Side-chain swaps in a nanobody designed against an RNA phosphodiesterase

The target was RNA 2',3'-cyclic phosphodiesterase from Calditerrivibrio nitroreducens.

Target sequence: MRSFIALDLKEDNKKSILNYVSGFRGILVGKFIPESQLHSTLFFFEDFKGNLNDLKAFFKEVAFSPFDLEITGFDYFSFKDNPTILFLKYKTQRLYDYYKHLKDFLDRYKISYDKKPFKEHITVCRIKKVDDLDLFRRRILSANETFFPVTITVPSISFYRSKLMSSGPVYEKLFSLGGV

Starting nanobody, numbered sequentially along the chain: QVQLVESGGGSVQAGGSLRLSCAASGKFLSPITMGWFRQAPGKEREGVAALGSNKTNNYYADSVKGRFTVSLDNAKNTVYLQMNSLKPEDTALYYCAAQVLVRTSSGIGILENYWGQGTQVTVSA

This is the structural model for those sequences.
């Protein structure tokens, strides 16, 4: 089962995030993440092979309190010098405790997940092509120059199923930390 | 072409209040962001307060929360910063800034940053 664990975002925050992204729509070719699909991935599973009932029981037992994160600007990931992901970076003190609890569970039960180093980010565009790399880099710098940090509240951390449809991926929330 | 003009700076004793104004002129699209930065001598420029996308989620730096209030008068195209309970560490040059998406003749959006000249705020102990 294709799936992931992610920070959820409130609808008002999703709308605000899309306002920040508007300056990039004319300078790259890619798939901008729709408002309904904005999230921050903690763990990704190409094929989740763990016991789902055990994971759900663990999620129910973790005490969860909503916490703040601070979005601080734009950055991007590259592969072989080509930008592939445009994202918003953020800072938070509270996430690492939850991340570590989840990681310890996954490792103890030998559940395989994407082993990329954890980086706090919200993907906003999956980039296919950047025609003018210098312009793209300057747009990042310009957007960050006047970026006001935005504090948002994370209401939940959830496990999602991802189904690939002809129209793109569809996400189904299965359960959240604290048993909801 | 867009111009931002700050006013309302000056000197005040600790505990006092000031209200900064930033009048925007020229033809531009609604800004993506608009708000206030400050820079004290020998320090990096920092964001102070900014208008939120729905006016209920305004940003404030931790050092000014509860003391400063940002607001907008759409009719005058003017952003205000009400600064109360001022402290000597609030002493800085205060800048109004706006981030605007401008469309070129080719239809490509260009992100432009506009800065005011700055207005000095000095808070005496």
């Amino acid at each position: 089962m294709r799936s992931f664990i992610a920070l959820d975002l409130k609808e008002d925050n999703k709308k605000s995030i899309l306002n920040y992204v508007s300056g990039f729509r004319g300078i790259l070719v890619g798939k901008f993440i729709p408002e309904s699909q904005l999230h921050s991935t903690l763990f990704f599973f190409e094929d989740f092979k763990g016991n789902l009932n055990d994971l759900k029981a663990f999620f129910k037992e973790v005490a969860f309190s909503p916490f703040d994160l601070e979005i601080t600007g734009f950055d991007y990931f590259s592969f072989k010098d080509n930008p592939t992901i445009l994202f918003l970076k953020y800072k938070t003190q509270r996430l690492y405790d939850y991340y570590k609890h989840l990681k310890d569970f996954l490792d103890r039960y030998k559940i395989s997940y994407d082993k990329k180093p954890f980086k706090e980010h919200i993907t906003v565009c999956r980039i296919k092509k950047v025609d003018d790399l210098d312009l793209f880099r300057r747009r990042i710098l310009s957007a960050n120059e006047t970026f006001f940090p935005v504090t948002i509240t994370v209401p939940s951390i959830s496990f999602y199923r991802s189904k690939l449809m002809s129209s793109g991926p569809v996400y189904e929330k299965l359960f959240s930390l604290g048993g909801v | 072409q867009v111009q931002l003009v700050e006013s309302g700076g000056g000197s005040v004793q600790a505990g006092g209040s000031l209200r900064l104004s930033c009048a925007a002129s020229g033809k531009f699209l609604s800004p993506i962001t608009m708000g206030w930065f400050r820079q004290a001598p020998g320090k990096e420029r920092e964001g102070v307060a900014a208008l939120g996308s729905n006016k209920t989620n305004n940003y404030y730096a931790d050092s000014v929360k509860g003391r400063f209030t940002v607001s907008l008068d759409n009719a005058k195209n003017t952003v205000y910063l009400q600064m109360n309970s001022l402290k000597p560490e609030d002493t800085a040059l205060y800048y109004c800034a706006a981030q605007v998406l401008v469309r070129t003749s080719s239809g490509i959006g260009i992100l432009e940053n506009y800065w005011g000249q700055g207005t000095q705020v000095t808070v005496s102990a």

All structures and binding outcomes here were computed by a structure prediction model, and none was measured in the laboratory.

The first variant, G52I/Q99L, was favored by the calculation over the starting nanobody. In the binder's CDR2, G52 had made no lasting contact, whereas isoleucine reached target Y20. In CDR3, Q99 had hydrogen-bonded to target T146 and the backbone of A143, and leucine traded those bonds for nonpolar contact with Y20 and A143. Covering the tyrosine ring with aliphatic side chains plausibly outweighed the lost bonds, although neither swap could be credited alone. This variant became the working design.

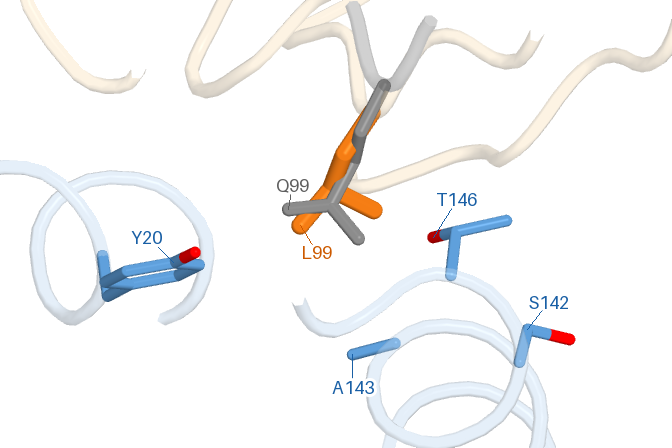
Q99L beside target Y20, S142, A143 and T146, with the old side chain in gray, the new one in orange and target residues in blue. Throughout, dashed lines are the polar contacts of just the one model drawn; the text follows the consensus of the predictions, so the two can differ.

The CDR2 swaps N54G/K55Q were also favored. Neither original residue had engaged the target steadily. The glycine only grazed it, but glutamine hydrogen-bonded to target S16 and lay against S16 and V150. A neutral amide seemed to suit this partly polar spot, and glycine may have eased the loop into place. Both swaps entered the working design.

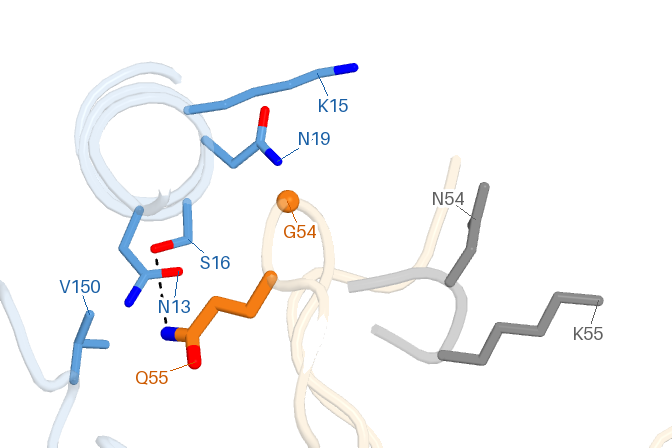
N54G/K55Q near target S16, N19 and V150, with the old binder laid onto the new pose.

The calculation strongly disfavored S53R/Y59S. Binder S53 had bonded to target N19 through both backbone and side chain, and arginine kept only the backbone bond while resting against N19. In the same loop, Y59 had covered target F148 and P149, but serine reached only F148. Aromatic rings pair well with proline, so the missing tyrosine was one likely cost. The working design was unchanged.

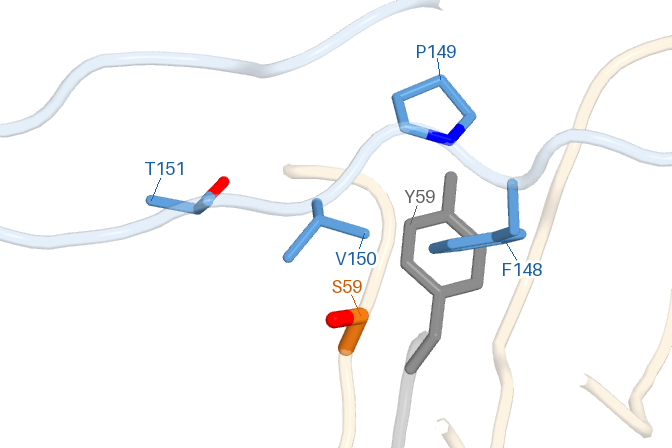
Y59S beside target F148 and P149.

L99I/E112M, both in CDR3, was disfavored and set aside. Isoleucine, which branches closer to the backbone than leucine, met target T146 instead of Y20. Binder E112 had formed a salt bridge with target R139, while uncharged methionine found no steady partner. Either loss could have accounted for the result.

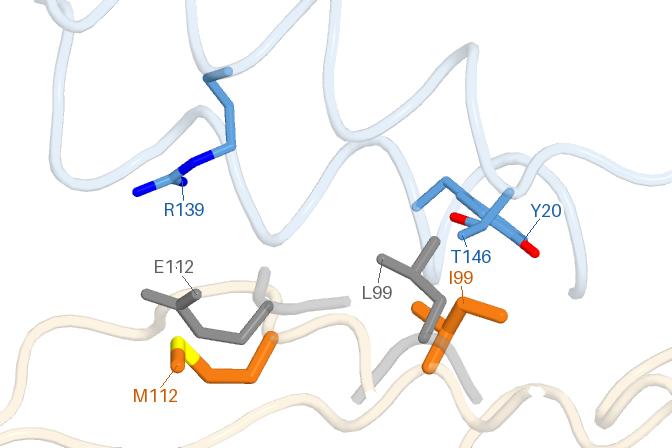
L99I/E112M with target Y20, R139 and T146.

Y59P/L111A was disfavored by a wide margin. Alanine in CDR3 preserved the contact that L111 had made with target G23, as well as its backbone bond to R139. Proline at binder position 59 still touched target F148 but lost P149, and the CDR1 residues I32 and T33 lost contact with target N19 and F148, respectively. The smaller side chains apparently left a looser fit, and neither was kept.

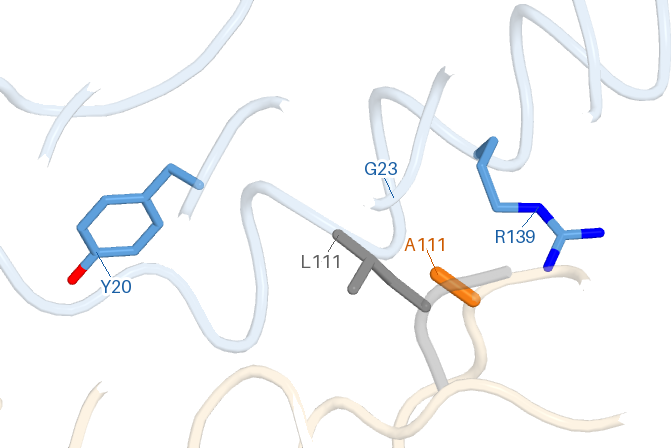
L111A near target Y20, G23 and R139.

S53D/L99P/N113Q was heavily disfavored, and the model could not place the variant reliably on the target. The swaps altered the serine bonded to target N19, the leucine against Y20, and a CDR3 asparagine that had hydrogen-bonded to S142, E145 and T146. Proline might also have distorted CDR3, but without a dependable pose the cause remained open.

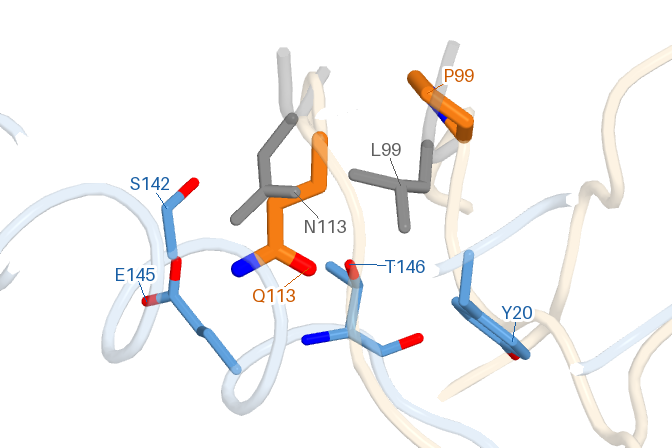
L99P/N113Q near target Y20, S142, E145 and T146, with the variant laid onto the earlier design's pose.

Q55N/Y59M was disfavored relative to the working design. Asparagine, one methylene shorter than glutamine, lost the bond to target S16 and the contact with V150. Methionine retained target F148 but not P149, and binder T33 and F37 also lost their hold on F148. Similar polarity or hydrophobicity did not seem to make up for a different reach and shape.

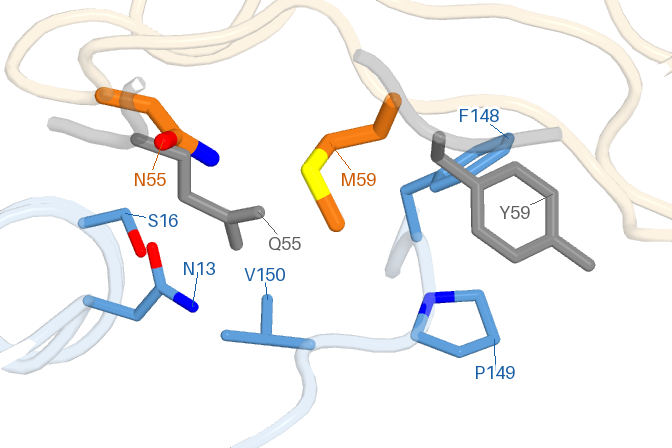
Q55N/Y59M with target S16, F148, P149 and V150.

The calculation weighed heavily against S53A/Y59K/A97Q, for which no trustworthy pose emerged. Alanine lacked the hydroxyl with which binder S53 had bonded to target N19, and lysine put a charge where the tyrosine had met F148 and P149. Glutamine added bulk at the base of CDR3, where A97 had just brushed target T146. Any of these might have unsettled the interface.

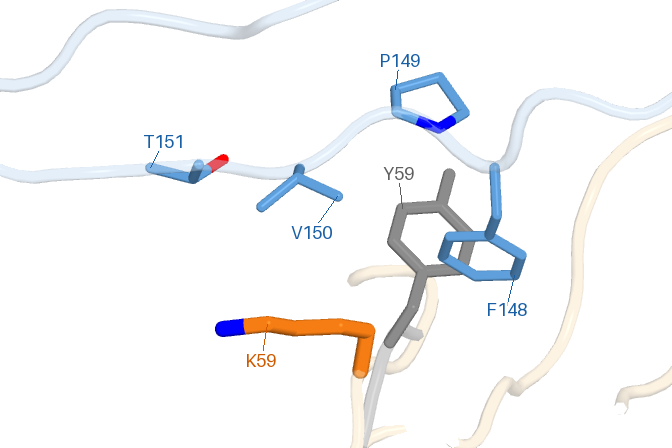
Y59K near target F148 and P149.

I52K/L101Q was disfavored and not carried forward. In the working design, I52 lay against both target Y20 and F148, whereas lysine only skirted P149 and V150. Binder Q55 also lost its bond to target S16. Position 101 in CDR3 stayed at the fringe of target S22 and G23 with either residue, so the charged lysine beside an aromatic patch was the likelier cause.

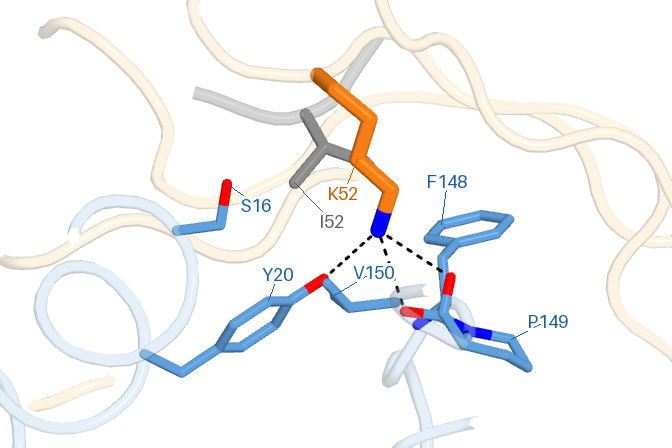
I52K among target Y20, F148, P149 and V150.

I52H/N113P was likewise disfavored. Histidine engaged the target well, hydrogen-bonding to Y20 and the backbone of P149 and touching F148 and V150. Proline lay against target S142 and T146 but made none of the asparagine's hydrogen bonds, and binder L99 lost contact with target Y20. Weaker nonpolar cover of Y20 or a constrained CDR3 backbone may have offset the new bonds.

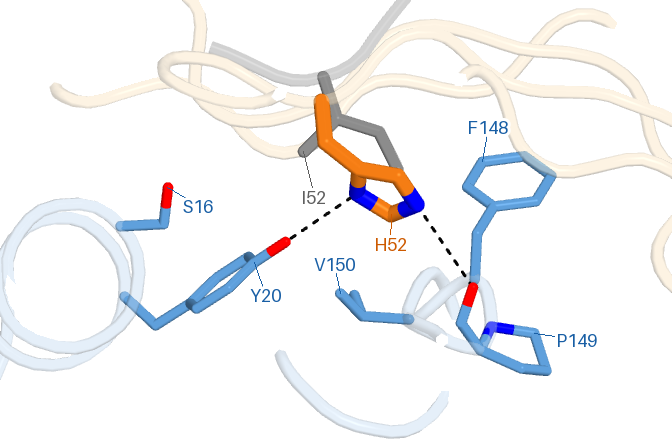
I52H among target Y20, F148, P149 and V150.

T33I/E112Y was strongly disfavored, leaving the binder's position uncertain. Binder T33 had sat against target Y20 and F148, where the larger isoleucine may not have fitted. Tyrosine at 112 also removed the negative charge that had paired with target R139.

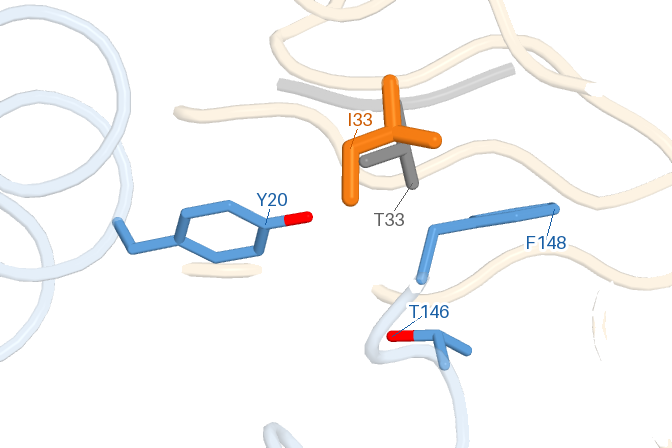
T33I near target Y20, T146 and F148.

The calculation sharply disfavored I32T/L111V/N113Q and gave it no reliable pose. Threonine put a smaller, polar group where binder I32 had met target N19 and Y20. Valine shortened the side chain beside target G23, and glutamine lengthened the one beside S142, E145 and T146. Both variants containing N113Q had lost their pose, but each carried other swaps that could have been responsible.

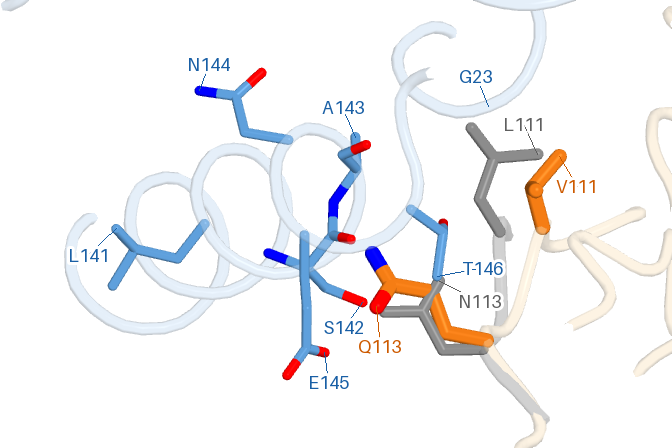
L111V/N113Q near target G23, S142, E145 and T146, with the variant laid onto the earlier design's pose.

Y59R/I110E was strongly disfavored too. Arginine touched target F148 without covering P149, and binder T33 and F37 lost contact with F148, T33 also leaving Y20. In CDR3, I110 had been peripheral, and glutamate formed no salt bridge despite lying near target R139. New contacts from binder G109 and L111 to R139 apparently did not compensate for the losses around the aromatic residues.

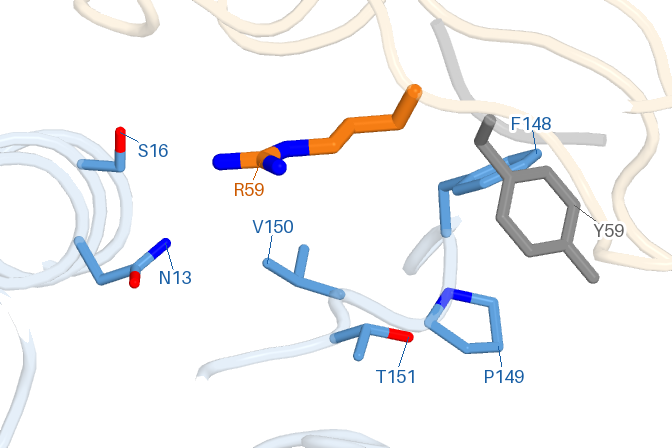
Y59R with target F148, P149 and V150.

Y59P/I110L was disfavored by a large margin. Leucine gained a contact with target L135, but proline again failed to reach P149. Binder T33 lost target Y20, and the salt bridge from binder E112 to target R139 disappeared. The similar outcome of Y59P with different companion swaps pointed toward the missing tyrosine without isolating it.

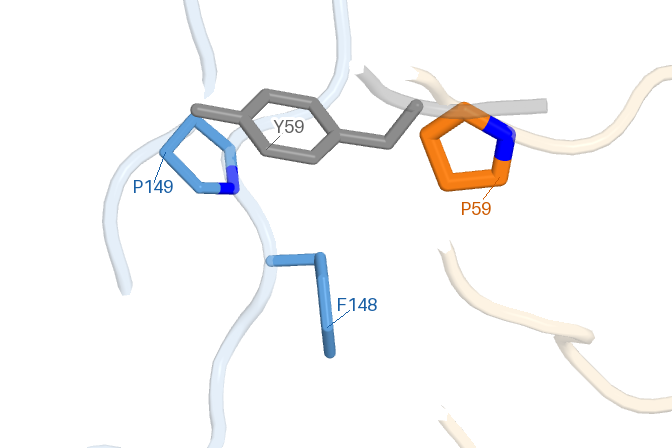
Y59P beside target F148 and P149.

The calculation strongly disfavored I52L/L99F, and the model settled on no convincing complex. Both swaps kept the hydrophobic character of binder residues that had flanked target Y20, but one moved a branch point and the other introduced a bulky ring. Shape therefore seemed to matter at one or both positions.

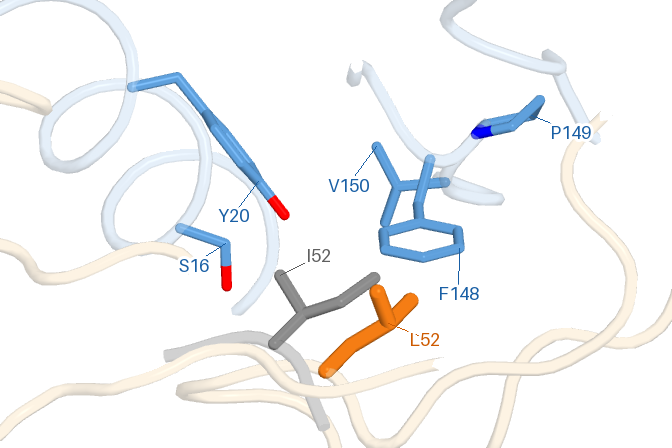
I52L near target Y20, F148 and V150.

G54N/Y59I/G109H was heavily disfavored and could not be positioned with confidence. It added side chains to binder glycines lying near target S16 and N19 in CDR2 and near G23 and G26 in CDR3, and it removed the ring over F148 and P149. Crowding or lost aromatic contact was possible, though the asparagine had been accommodated in the starting nanobody.

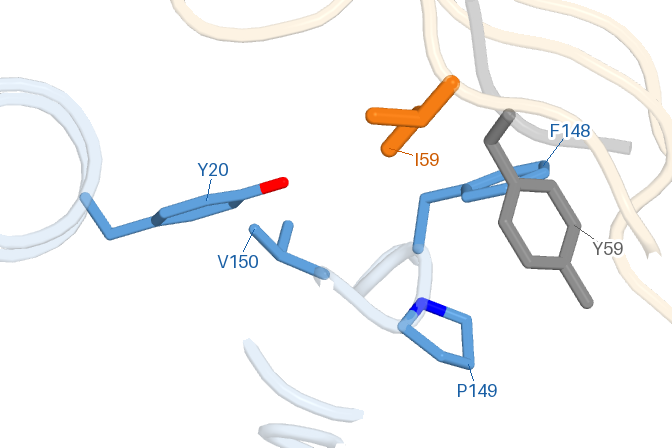
Y59I near target F148 and P149.

S30R/G109A/N113G was favored by the calculation. In CDR1, S30 had had no steady partner, whereas the longer arginine hydrogen-bonded to target S22. Alanine at 109 remained marginal, near target G23 and G26. Glycine at 113 gave up the asparagine's side-chain bonds and held target S142 through its backbone, while binder L111 gained contact with target Y20 and F24. A more flexible CDR3 may have let that leucine settle against the rings, and the asparagine's bonds proved dispensable in this combination. All three swaps joined the working design.

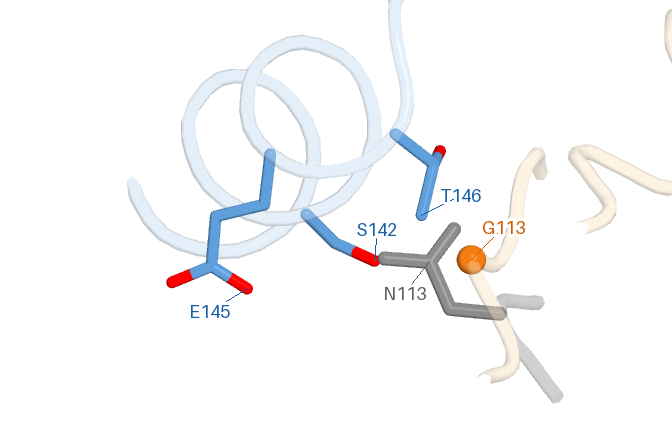
N113G beside target S142, E145 and T146.

Against this new working design, T33S/V100F/I110V was strongly disfavored, with no dependable pose. Serine and valine trimmed binder side chains that had touched target Y20 and R139, respectively. Phenylalanine enlarged a CDR3 residue that had made no steady target contact, perhaps disturbing the loop itself. The individual effects could not be separated.

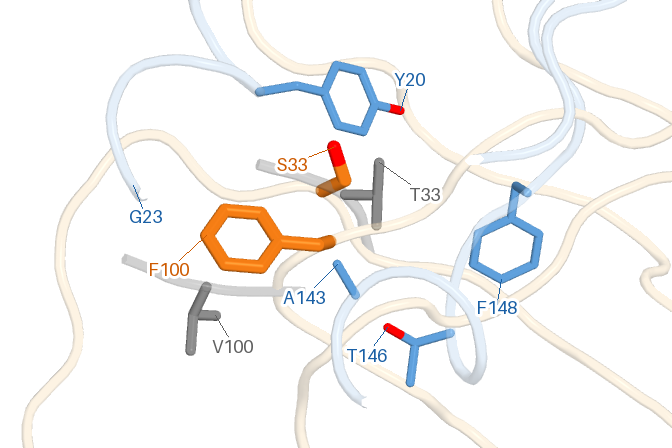
T33S/V100F near target Y20, A143, T146 and F148, with the variant laid onto the earlier design's pose.

The best design overall thus carried S30R/G52I/N54G/K55Q/Q99L/G109A/N113G. The calculation favored it greatly over the starting nanobody, although its predicted interface was only moderately certain.

Final nanobody: QVQLVESGGGSVQAGGSLRLSCAASGKFLRPITMGWFRQAPGKEREGVAALISGQTNNYYADSVKGRFTVSLDNAKNTVYLQMNSLKPEDTALYYCAALVLVRTSSGIAILEGYWGQGTQVTVSA

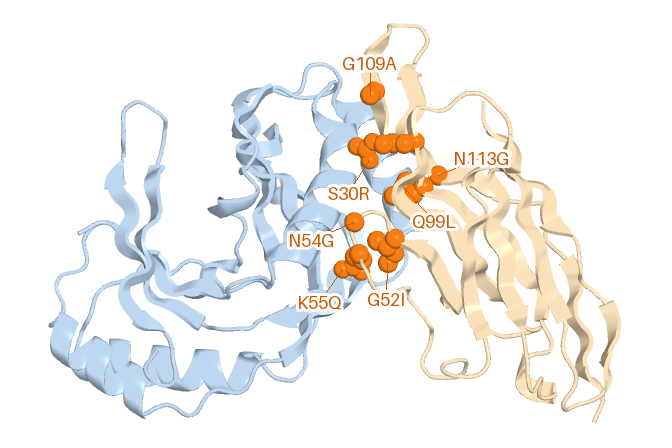
The whole final complex, with the target in pale blue, the binder in pale orange and the side chains that differ from the start as orange spheres.

The predictions favored a binder that covered the target's aromatic residues with well-fitted, largely nonpolar side chains. Target Y20 was surrounded by binder I32, T33, I52, L99 and L111, the last also reaching F24. Target F148 was met by binder F37, A50 and Y59, with the tyrosine extending over P149. Around this core, the predictions favored polar partners of suitable reach: binder R30 for target S22, S53 for N19, Q55 beside S16 and V150, and an acidic E112 for R139. Glycine at 54 and 113 and alanine at 109 were part of favored combinations.

The changes to avoid, as far as combined swaps could show, were replacing binder Y59, resizing T33, altering S53, removing the charge of E112, and making position 52 polar or charged. Even close hydrophobic relatives of I52 and L99 appeared only in disfavored variants. Added hydrogen bonds did not ensure better predicted binding, and some were given up in variants that the calculation favored and that fitted more closely around target Y20.